# Design review: a nanobody against FlgN

## The starting design and how it sits

The target is the flagellar protein FlgN from Priestia.

Target sequence: MKEIVEAIQSLSSVYEVLAKNTNLIFNALKTKDYKTKDSLEEQLQELYALKERAEIYLIHLVKEKANSLNLDDRRIEAILDIYPNGEEKMLVQYELEKMLSKIQQFQFYLKRNIEFAKSFIEVKGKELEFMFEAVQREQYQMNGPMLLNEDL

Starting nanobody: QVQLVESGGGSVQAGGSLRLSCAASGKTSLIQGMGWFRQAPGKEREGVAALWTSDGTTYYADSVKGRFTVSLDNAKNTVYLQMNSLKPEDTALYYCAAAKLFVASAGMREFIDYWGQGTQVTVSA

Structure prediction before any mutation:
């Protein structure tokens, strides 16, 4: 169980950095610091790859532990269901809850960033529509009832 | 990319002390762990000491506990290994190592993403 605890801690730390960087991207967007935003987004790509690597390792450890316990169910929850109550089980549960908290924080920041980006696109679209309508109104006033009779 | 540069190696008599330094440069923000490995002639490279860069929690091989201390200066991105009460058995090429994913109990070289070139420590009887 010691290696599983450490693998959970490592993955939890990756989620913590994902959350931190996602929050910093929001701040960069608010201040129109697009250079910082682009740099942070490049780091996010590396962090996603690191997350996948950490998940694969944890899954591997859980499968090995399930095999050693003759469990067909290869989920960590199944291992915890049959594992004796005690310090090892409690530590794994604690680290899983800590990791879940970090995942939720990351998901919150990510959702906030997506909603901010959608709102910005909508506002820009409405600004363009207003400009087109203003141009059309001005052109109509210039050409009003005194339409040119080139077709006469 | 991270570059690791060791310094502080040398020759010392048994019972003496040395302090190794490892300066990290480049994209260090994704590093979870830093530490030291060593390789004696004819032996495989083994872990000596390591730490979590986030909170400074340390890990030591049993053979060096109480004699060696690993530490980190975050401002300089530099990890240190203070080696006291040195024995001839400590003679080895010492490598700085950095990992993006840190699993201390694994003791596995395959989790190390970056290695320094090594600094020689020689302890004479």
């Amino acid at each position: 169980m010691k290696e599983i605890v450490e693998a959970i801690q490592s993955l939890s730390s990756v989620y913590e950095v994902l959350a931190k960087n996602t929050n910093l991207i929001f701040n960069a967007l608010k201040t129109k610091d697009y250079k910082t935003k682009d740099s942070l987004e490049e780091q996010l790509q590396e962090l996603y790859a690191l997350k996948e690597r950490a998940e694969i390792y944890l899954i591997h450890l859980v499968k090995e532990k399930a095999n050693s316990l003759n469990l067909d169910d290869r989920r960590i929850e199944a291992i915890l269901d049959i594992y004796p109550n005690g310090e090892e089980k409690m530590l794994v549960q604690y680290e899983l809850e800590k990791m879940l908290s970090k995942i939720q924080q990351f998901q919150f920041y990510l959702k906030r960033n997506i909603e901010f980006a959608k709102s910005f696109i909508e506002v820009k679209g409405k600004e363009l529509e207003f400009m087109f309508e203003a141009v059309q109104r001005e052109q109509y006033q210039m050409n009003g009832p005194m339409l040119l009779n080139e077709d006469l | 990319q991270v570059q690791l540069v060791e310094s502080g190696g040398g020759s010392v008599q048994a019972g003496g002390s040395l302090r190794l330094s490892c300066a990290a440069s480049g994209k260090t923000s994704l590093i979870q762990g830093m530490g030291w490995f060593r390789q004696a002639p004819g032996k495989e490279r083994e872990g000596v000491a390591a730490l979590w860069t986030s909170d400074g929690t340390t890990y030591y091989a049993d053979s060096v506990k109480g004699r060696f201390t690993v530490s980190l200066d975050n401002a300089k991105n530099t990890v240190y290994l203070q080696m006291n009460s040195l024995k001839p058995e400590d003679t080895a090429l010492y490598y700085c190592a950095a990992a993006k994913l840190f699993v201390a109990s694994a003791g596995m070289r395959e989790f190390i993403d970056y290695w320094g070139q090594g600094t020689q420590v020689t302890v004479s009887a």

Residues are numbered sequentially along each chain, not by an antibody scheme. Every structure and change in binding described here is computed, not measured.

The nanobody lies against a helical surface. In CDR1, K27 forms a salt bridge with target E46, L30 rests on target E46 and L47, and Q32 hydrogen-bonds to target S10. W52 in CDR2 covers target Q9 and S10. In CDR3, K100 and L101 meet the patch around target L50, V103 and F111 lean on target Y57, A104 and S105 hydrogen-bond to target E6, and D113 pairs with target R53.

## CDR3 and CDR1 against the helices

Round 1 tries F111D in CDR3, a predicted loss. Phenylalanine lies against target Y57, which the short, charged aspartate hardly reaches. The tyrosine ring probably favors a nonpolar partner.

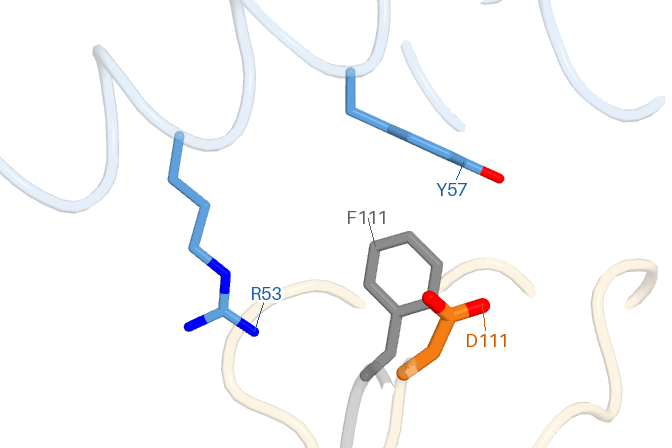
F111D beside target R53 and Y57, with the old side chain gray, the new one orange and target residues blue. Here and below, any dashes link polar atoms that lie close in one sampled model; a bond that most other predictions lack is treated as absent in the text.

Round 2 tries L30E in CDR1, which is predicted to bind far more weakly. Leucine sits on target E46 and L47, whereas the variant has no reliable placement. A likely cause is an acid set beside another acid and a hydrophobic side chain.

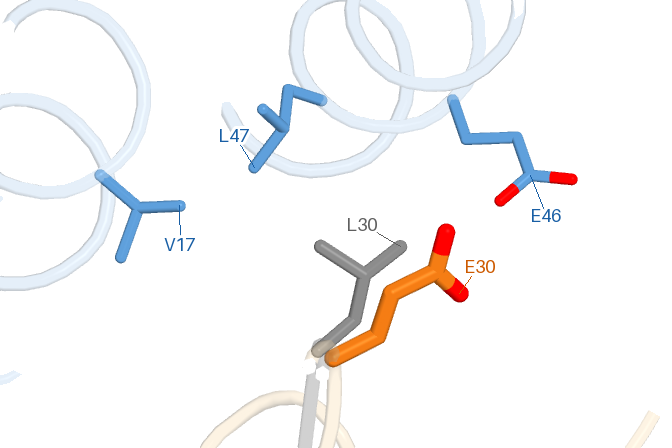
L30E laid onto the earlier pose, with target V17, E46 and L47.

In round 3, S105N in CDR3 gives a large predicted loss. Serine touches target K2 and hydrogen-bonds to target E6 through both backbone and side chain. The longer amide may not fit that geometry, though its complex is too uncertain to tell.

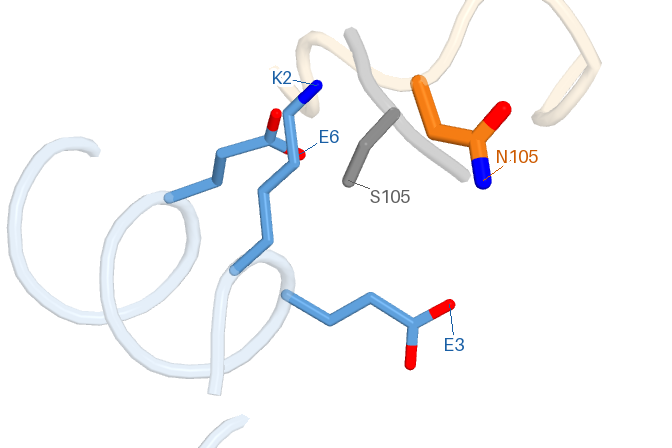
S105N beside target K2, E3 and E6.

Round 4 makes L101T in CDR3, which underperforms badly in silico. Leucine nestles against target L50, R53 and A54, and with threonine the model settles on no clear arrangement. A shorter, more polar side chain presumably leaves this patch poorly covered.

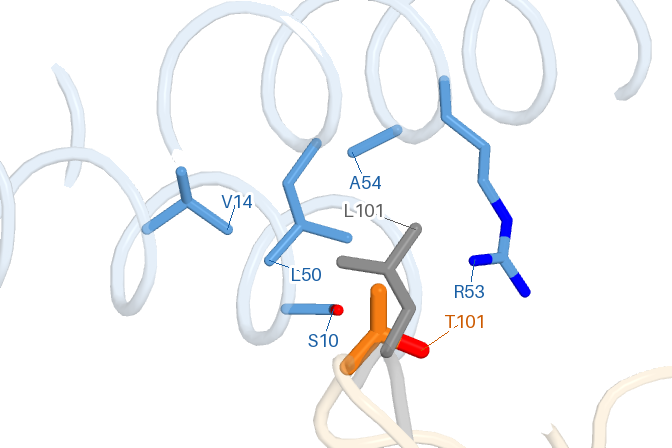
L101T laid onto the earlier pose, with target L50, R53 and A54.

Round 5 combines L101Y, F102H and F111Y, and is much less likely to bind, by the model. These alter the leucine on target L50, a ring grazing target E6 and S10, and the ring on target Y57. No dependable structure emerges, and the effects cannot be separated.

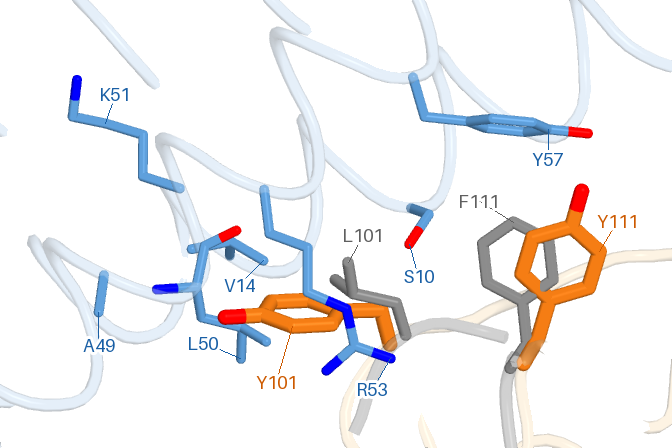
L101Y and F111Y laid onto the earlier pose, with target L50, R53 and Y57.

Round 6 tries S29F in CDR1, a predicted gain over the starting design. Serine only brushes target Q43, while phenylalanine spreads over target Q43, E46 and L47, plausibly burying more surface. Binder L30 gives up target L47, binder K27 settles against target E46, and binder K100 approaches the like-charged target R53. S29F is carried forward.

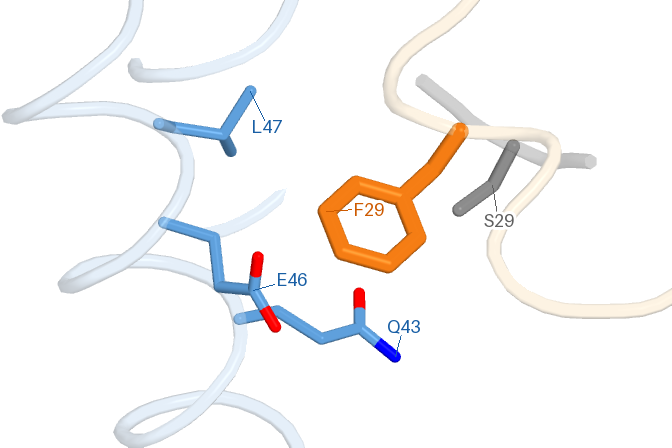
S29F beside target Q43, E46 and L47.

## Around target E6 and Q9

In round 7, A104P in CDR3 outperforms the best design so far in silico. Alanine's backbone hydrogen-bonds to target E6. Proline has no amide hydrogen to donate and presses against that residue instead. The packing, perhaps with a stiffer loop, seems to outweigh the lost bond. A104P is kept alongside S29F.

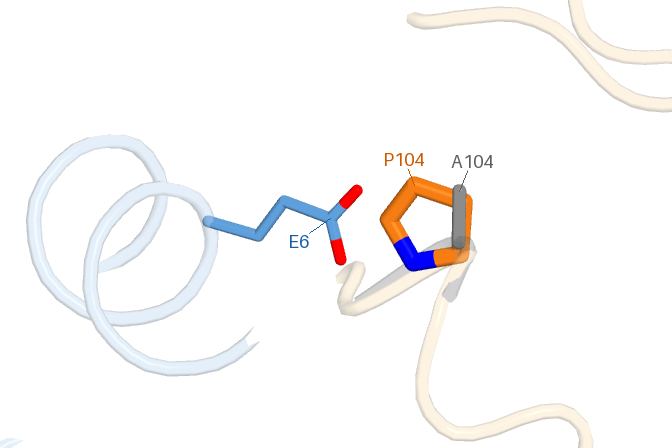
A104P beside target E6.

Round 8 makes D55L in CDR2, with essentially no predicted change. Aspartate has no lasting contact and leucine merely skims target Q9, suggesting a peripheral position. The binder keeps D55.

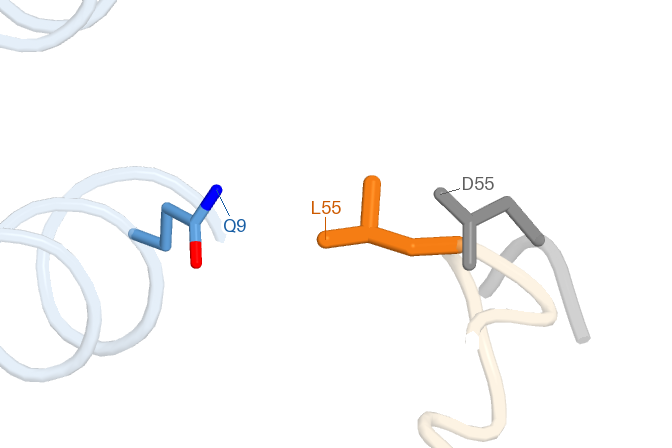
D55L beside target Q9.

Round 9 joins L101M, P104H and D113E for a large predicted loss. The original residues supply packing around target L50, packing on target E6 and the salt bridge to target R53. The variant cannot be placed with confidence, so it is unclear which mutation does the harm.

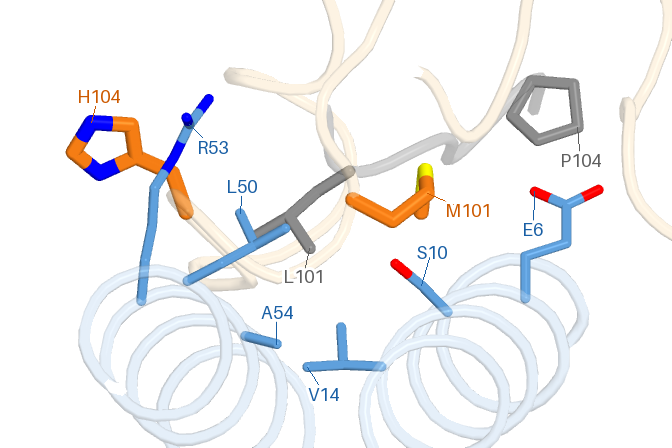
L101M and P104H laid onto the earlier pose, with target E6, L50, R53 and A54.

With P104N in round 10, the nanobody is predicted to bind more weakly. The backbone hydrogen bond to target E6 returns and proline's packing disappears. Both alanine and asparagine make this bond yet trail proline, which suggests that shape or rigidity matters more here.

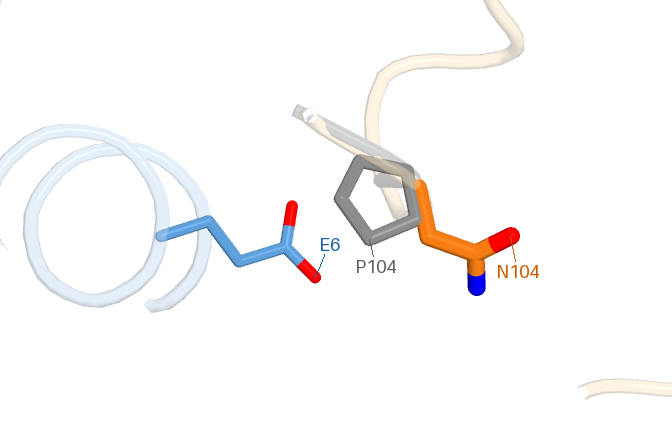
P104N beside target E6.

Round 11 tries F102I in CDR3, which underperforms in silico. Either side chain only grazes target E6 and S10, and binder V103 even gains packing on target E3 and A7. The contacts do not explain the loss.

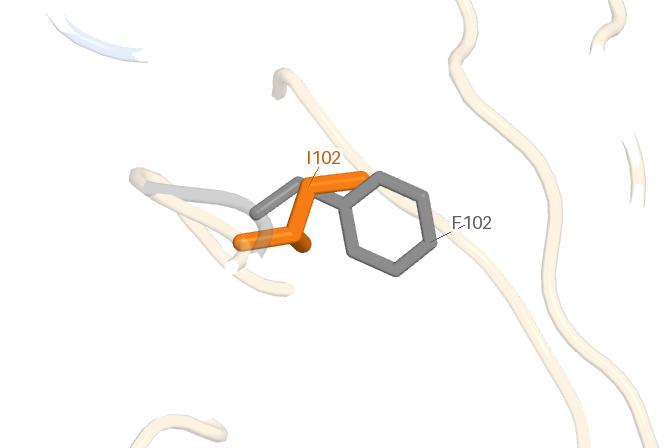
F102I, with no target residue close enough to be drawn.

In round 12, S105Q leaves the design much less likely to bind, by the model. Glutamine lies against target K2 and E6 and retains the backbone bond to the latter, but serine's side-chain hydrogen bond is gone. As with asparagine, an amide appears a poor substitute for the small hydroxyl.

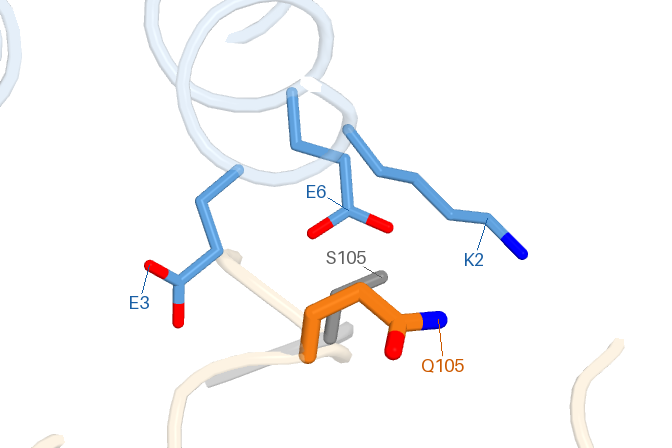
S105Q beside target K2, E3 and E6.

Round 13 makes S105R, a predicted loss. Arginine has the same contacts as glutamine plus a salt bridge to target E6. The charge pairing may soften the penalty, but apparently does not replace serine's close hydrogen bond.

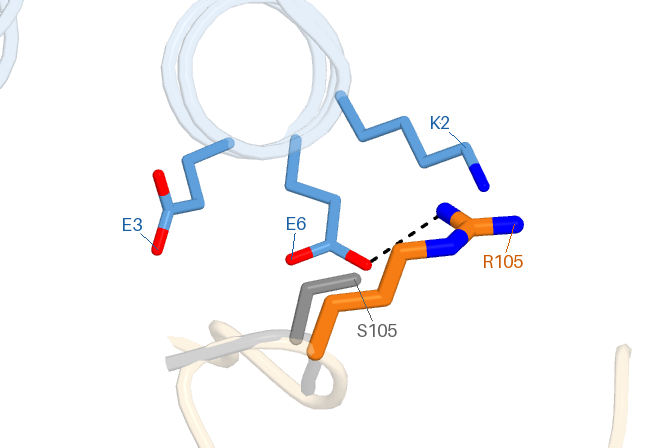
S105R beside target K2, E3 and E6.

Round 14 tries Y59L in CDR2, which is level with the best design so far in silico. Tyrosine's faint contact with target E6 vanishes, and binder W52 no longer rests on target Q9 and S10. Binder V103 and A106 gain packing on target E6 and E3 respectively, possibly in compensation. The mutation is not kept.

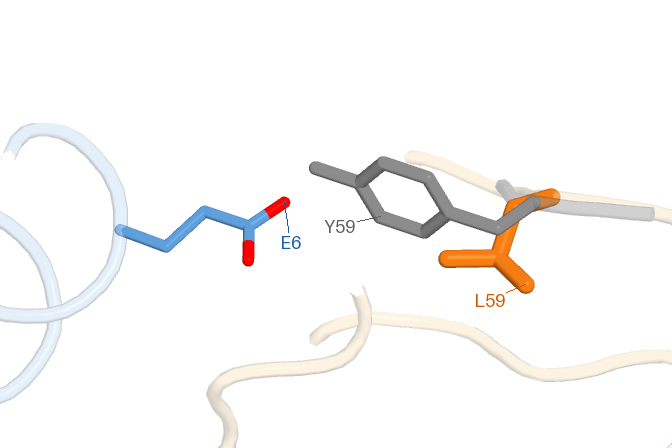
Y59L beside target E6.

## The face spanning target S10, L50 and Y57

Round 15 combines Q32H, S105W and A106R, and is predicted to bind far more weakly. It replaces the side chains that hydrogen-bond to target S10 and E6, along with an alanine lightly touching target E3, E6 and Y57. The resulting complex is unreliable. Earlier rounds make S105W a suspect, but nothing isolates it.

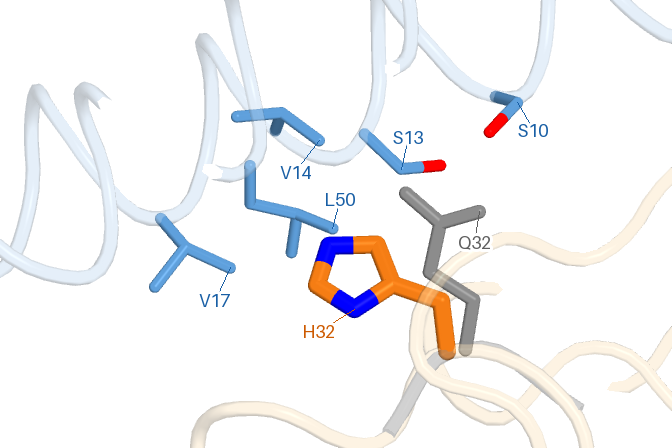
Q32H beside target S10, S13 and V14.

In round 16, F29A, L101I and F102L together give a large predicted loss. The ring on target Q43 and L47 is removed, the side chain on target L50, R53 and A54 is reshaped, and the ring near target S10 goes too. The model finds no convincing fit. All the replacements are nonpolar, so hydrophobicity alone seems insufficient.

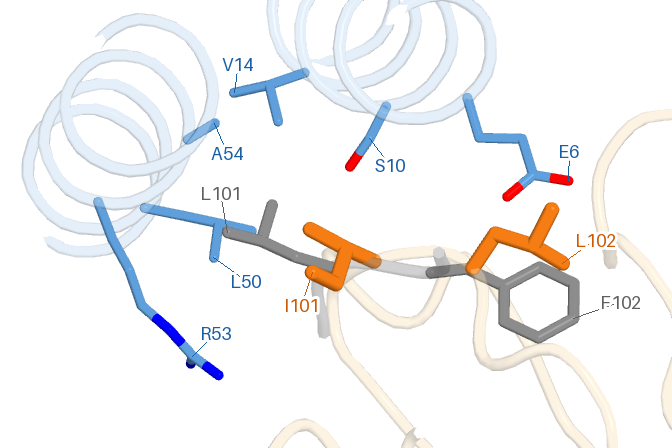
L101I and F102L laid onto the earlier pose, with target E6, S10, L50 and R53.

Round 17 brings Q32N, K100Y and D113N, which underperform by a wide margin in silico. The nanobody shifts, and its N32 hydrogen-bonds to the target's S13 backbone and E16 instead of S10. Binder Y100 lies on target L47 and L50, and the backbone of binder F102 bonds to target S10. The like-charge pairing with target R53 is gone, but so is the salt bridge. Binder L101 also leaves target L50 and R53, and binder L30 leaves target E46. The new contacts apparently fail to repay those lost.

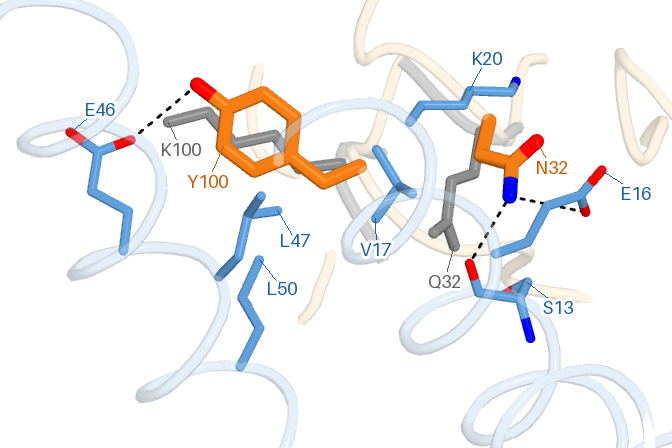
Q32N and K100Y, with the old binder laid onto the new pose, beside target S13, E16, L47 and L50.

Round 18 combines V103L, A106S and G107W in CDR3, and is predicted to bind more tightly. Valine rests on target Y57, while the longer leucine also reaches target E6 and A7. Binder S106 only brushes the target, W107 makes no consistent contact, and S105 loses its packing on target K2. Leucine's reach is a plausible explanation, but no mutation in this set is tested alone. All three are kept.

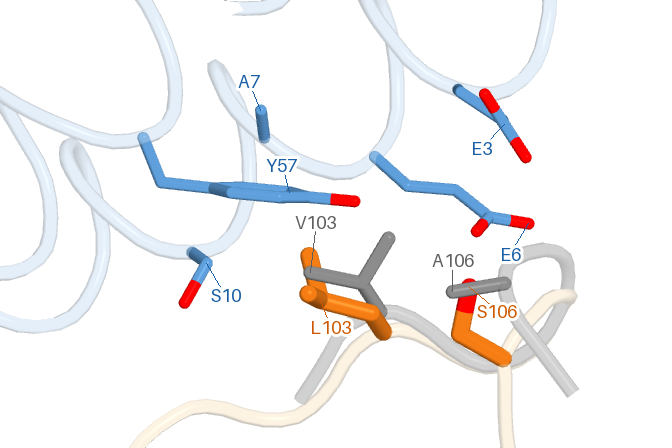
V103L and A106S beside target E3, E6, A7 and Y57.

## The whole interface

The best design overall carries S29F, V103L, A104P, A106S and G107W. It shows a large predicted gain over the start, and its interface is modelled with confidence.

Final nanobody: QVQLVESGGGSVQAGGSLRLSCAASGKTFLIQGMGWFRQAPGKEREGVAALWTSDGTTYYADSVKGRFTVSLDNAKNTVYLQMNSLKPEDTALYYCAAAKLFLPSSWMREFIDYWGQGTQVTVSA

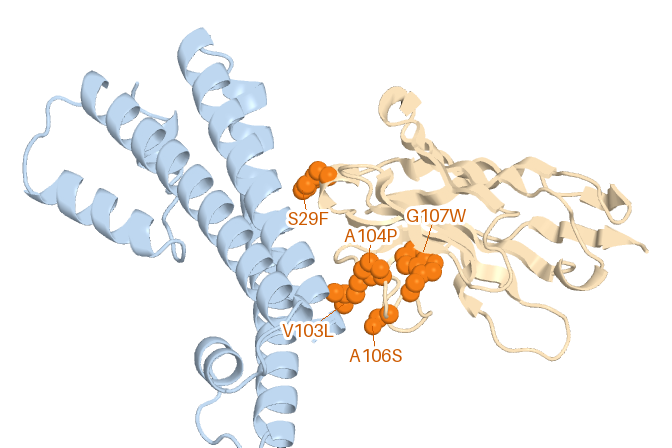
The final complex, with the target pale blue, the binder pale orange and side chains that differ from the start as orange spheres.

The predictions favor well-fitted nonpolar cover for FlgN's helices: an aromatic ring at binder position 29 over target Q43 and L47, leucine at 101 on target L50, R53 and A54, and phenylalanine at 111 on target Y57. Against target E6, they favor proline at binder position 104 and a small, hydrogen-bonding serine at 105. Binder L103 extends the packing there, though it is supported only together with S106 and W107.

The modelled interface also retains binder Q32 and W52 on target S10, and salt bridges from binder K27 and D113 to target E46 and R53. None of these is tested individually.

The predictions disfavor acids at binder positions 30 and 111, threonine at 101, asparagine at 104 and larger side chains at 105. They also prefer phenylalanine to isoleucine at 102 despite its slight contact, while leucine at 55 or 59 brings no computed benefit.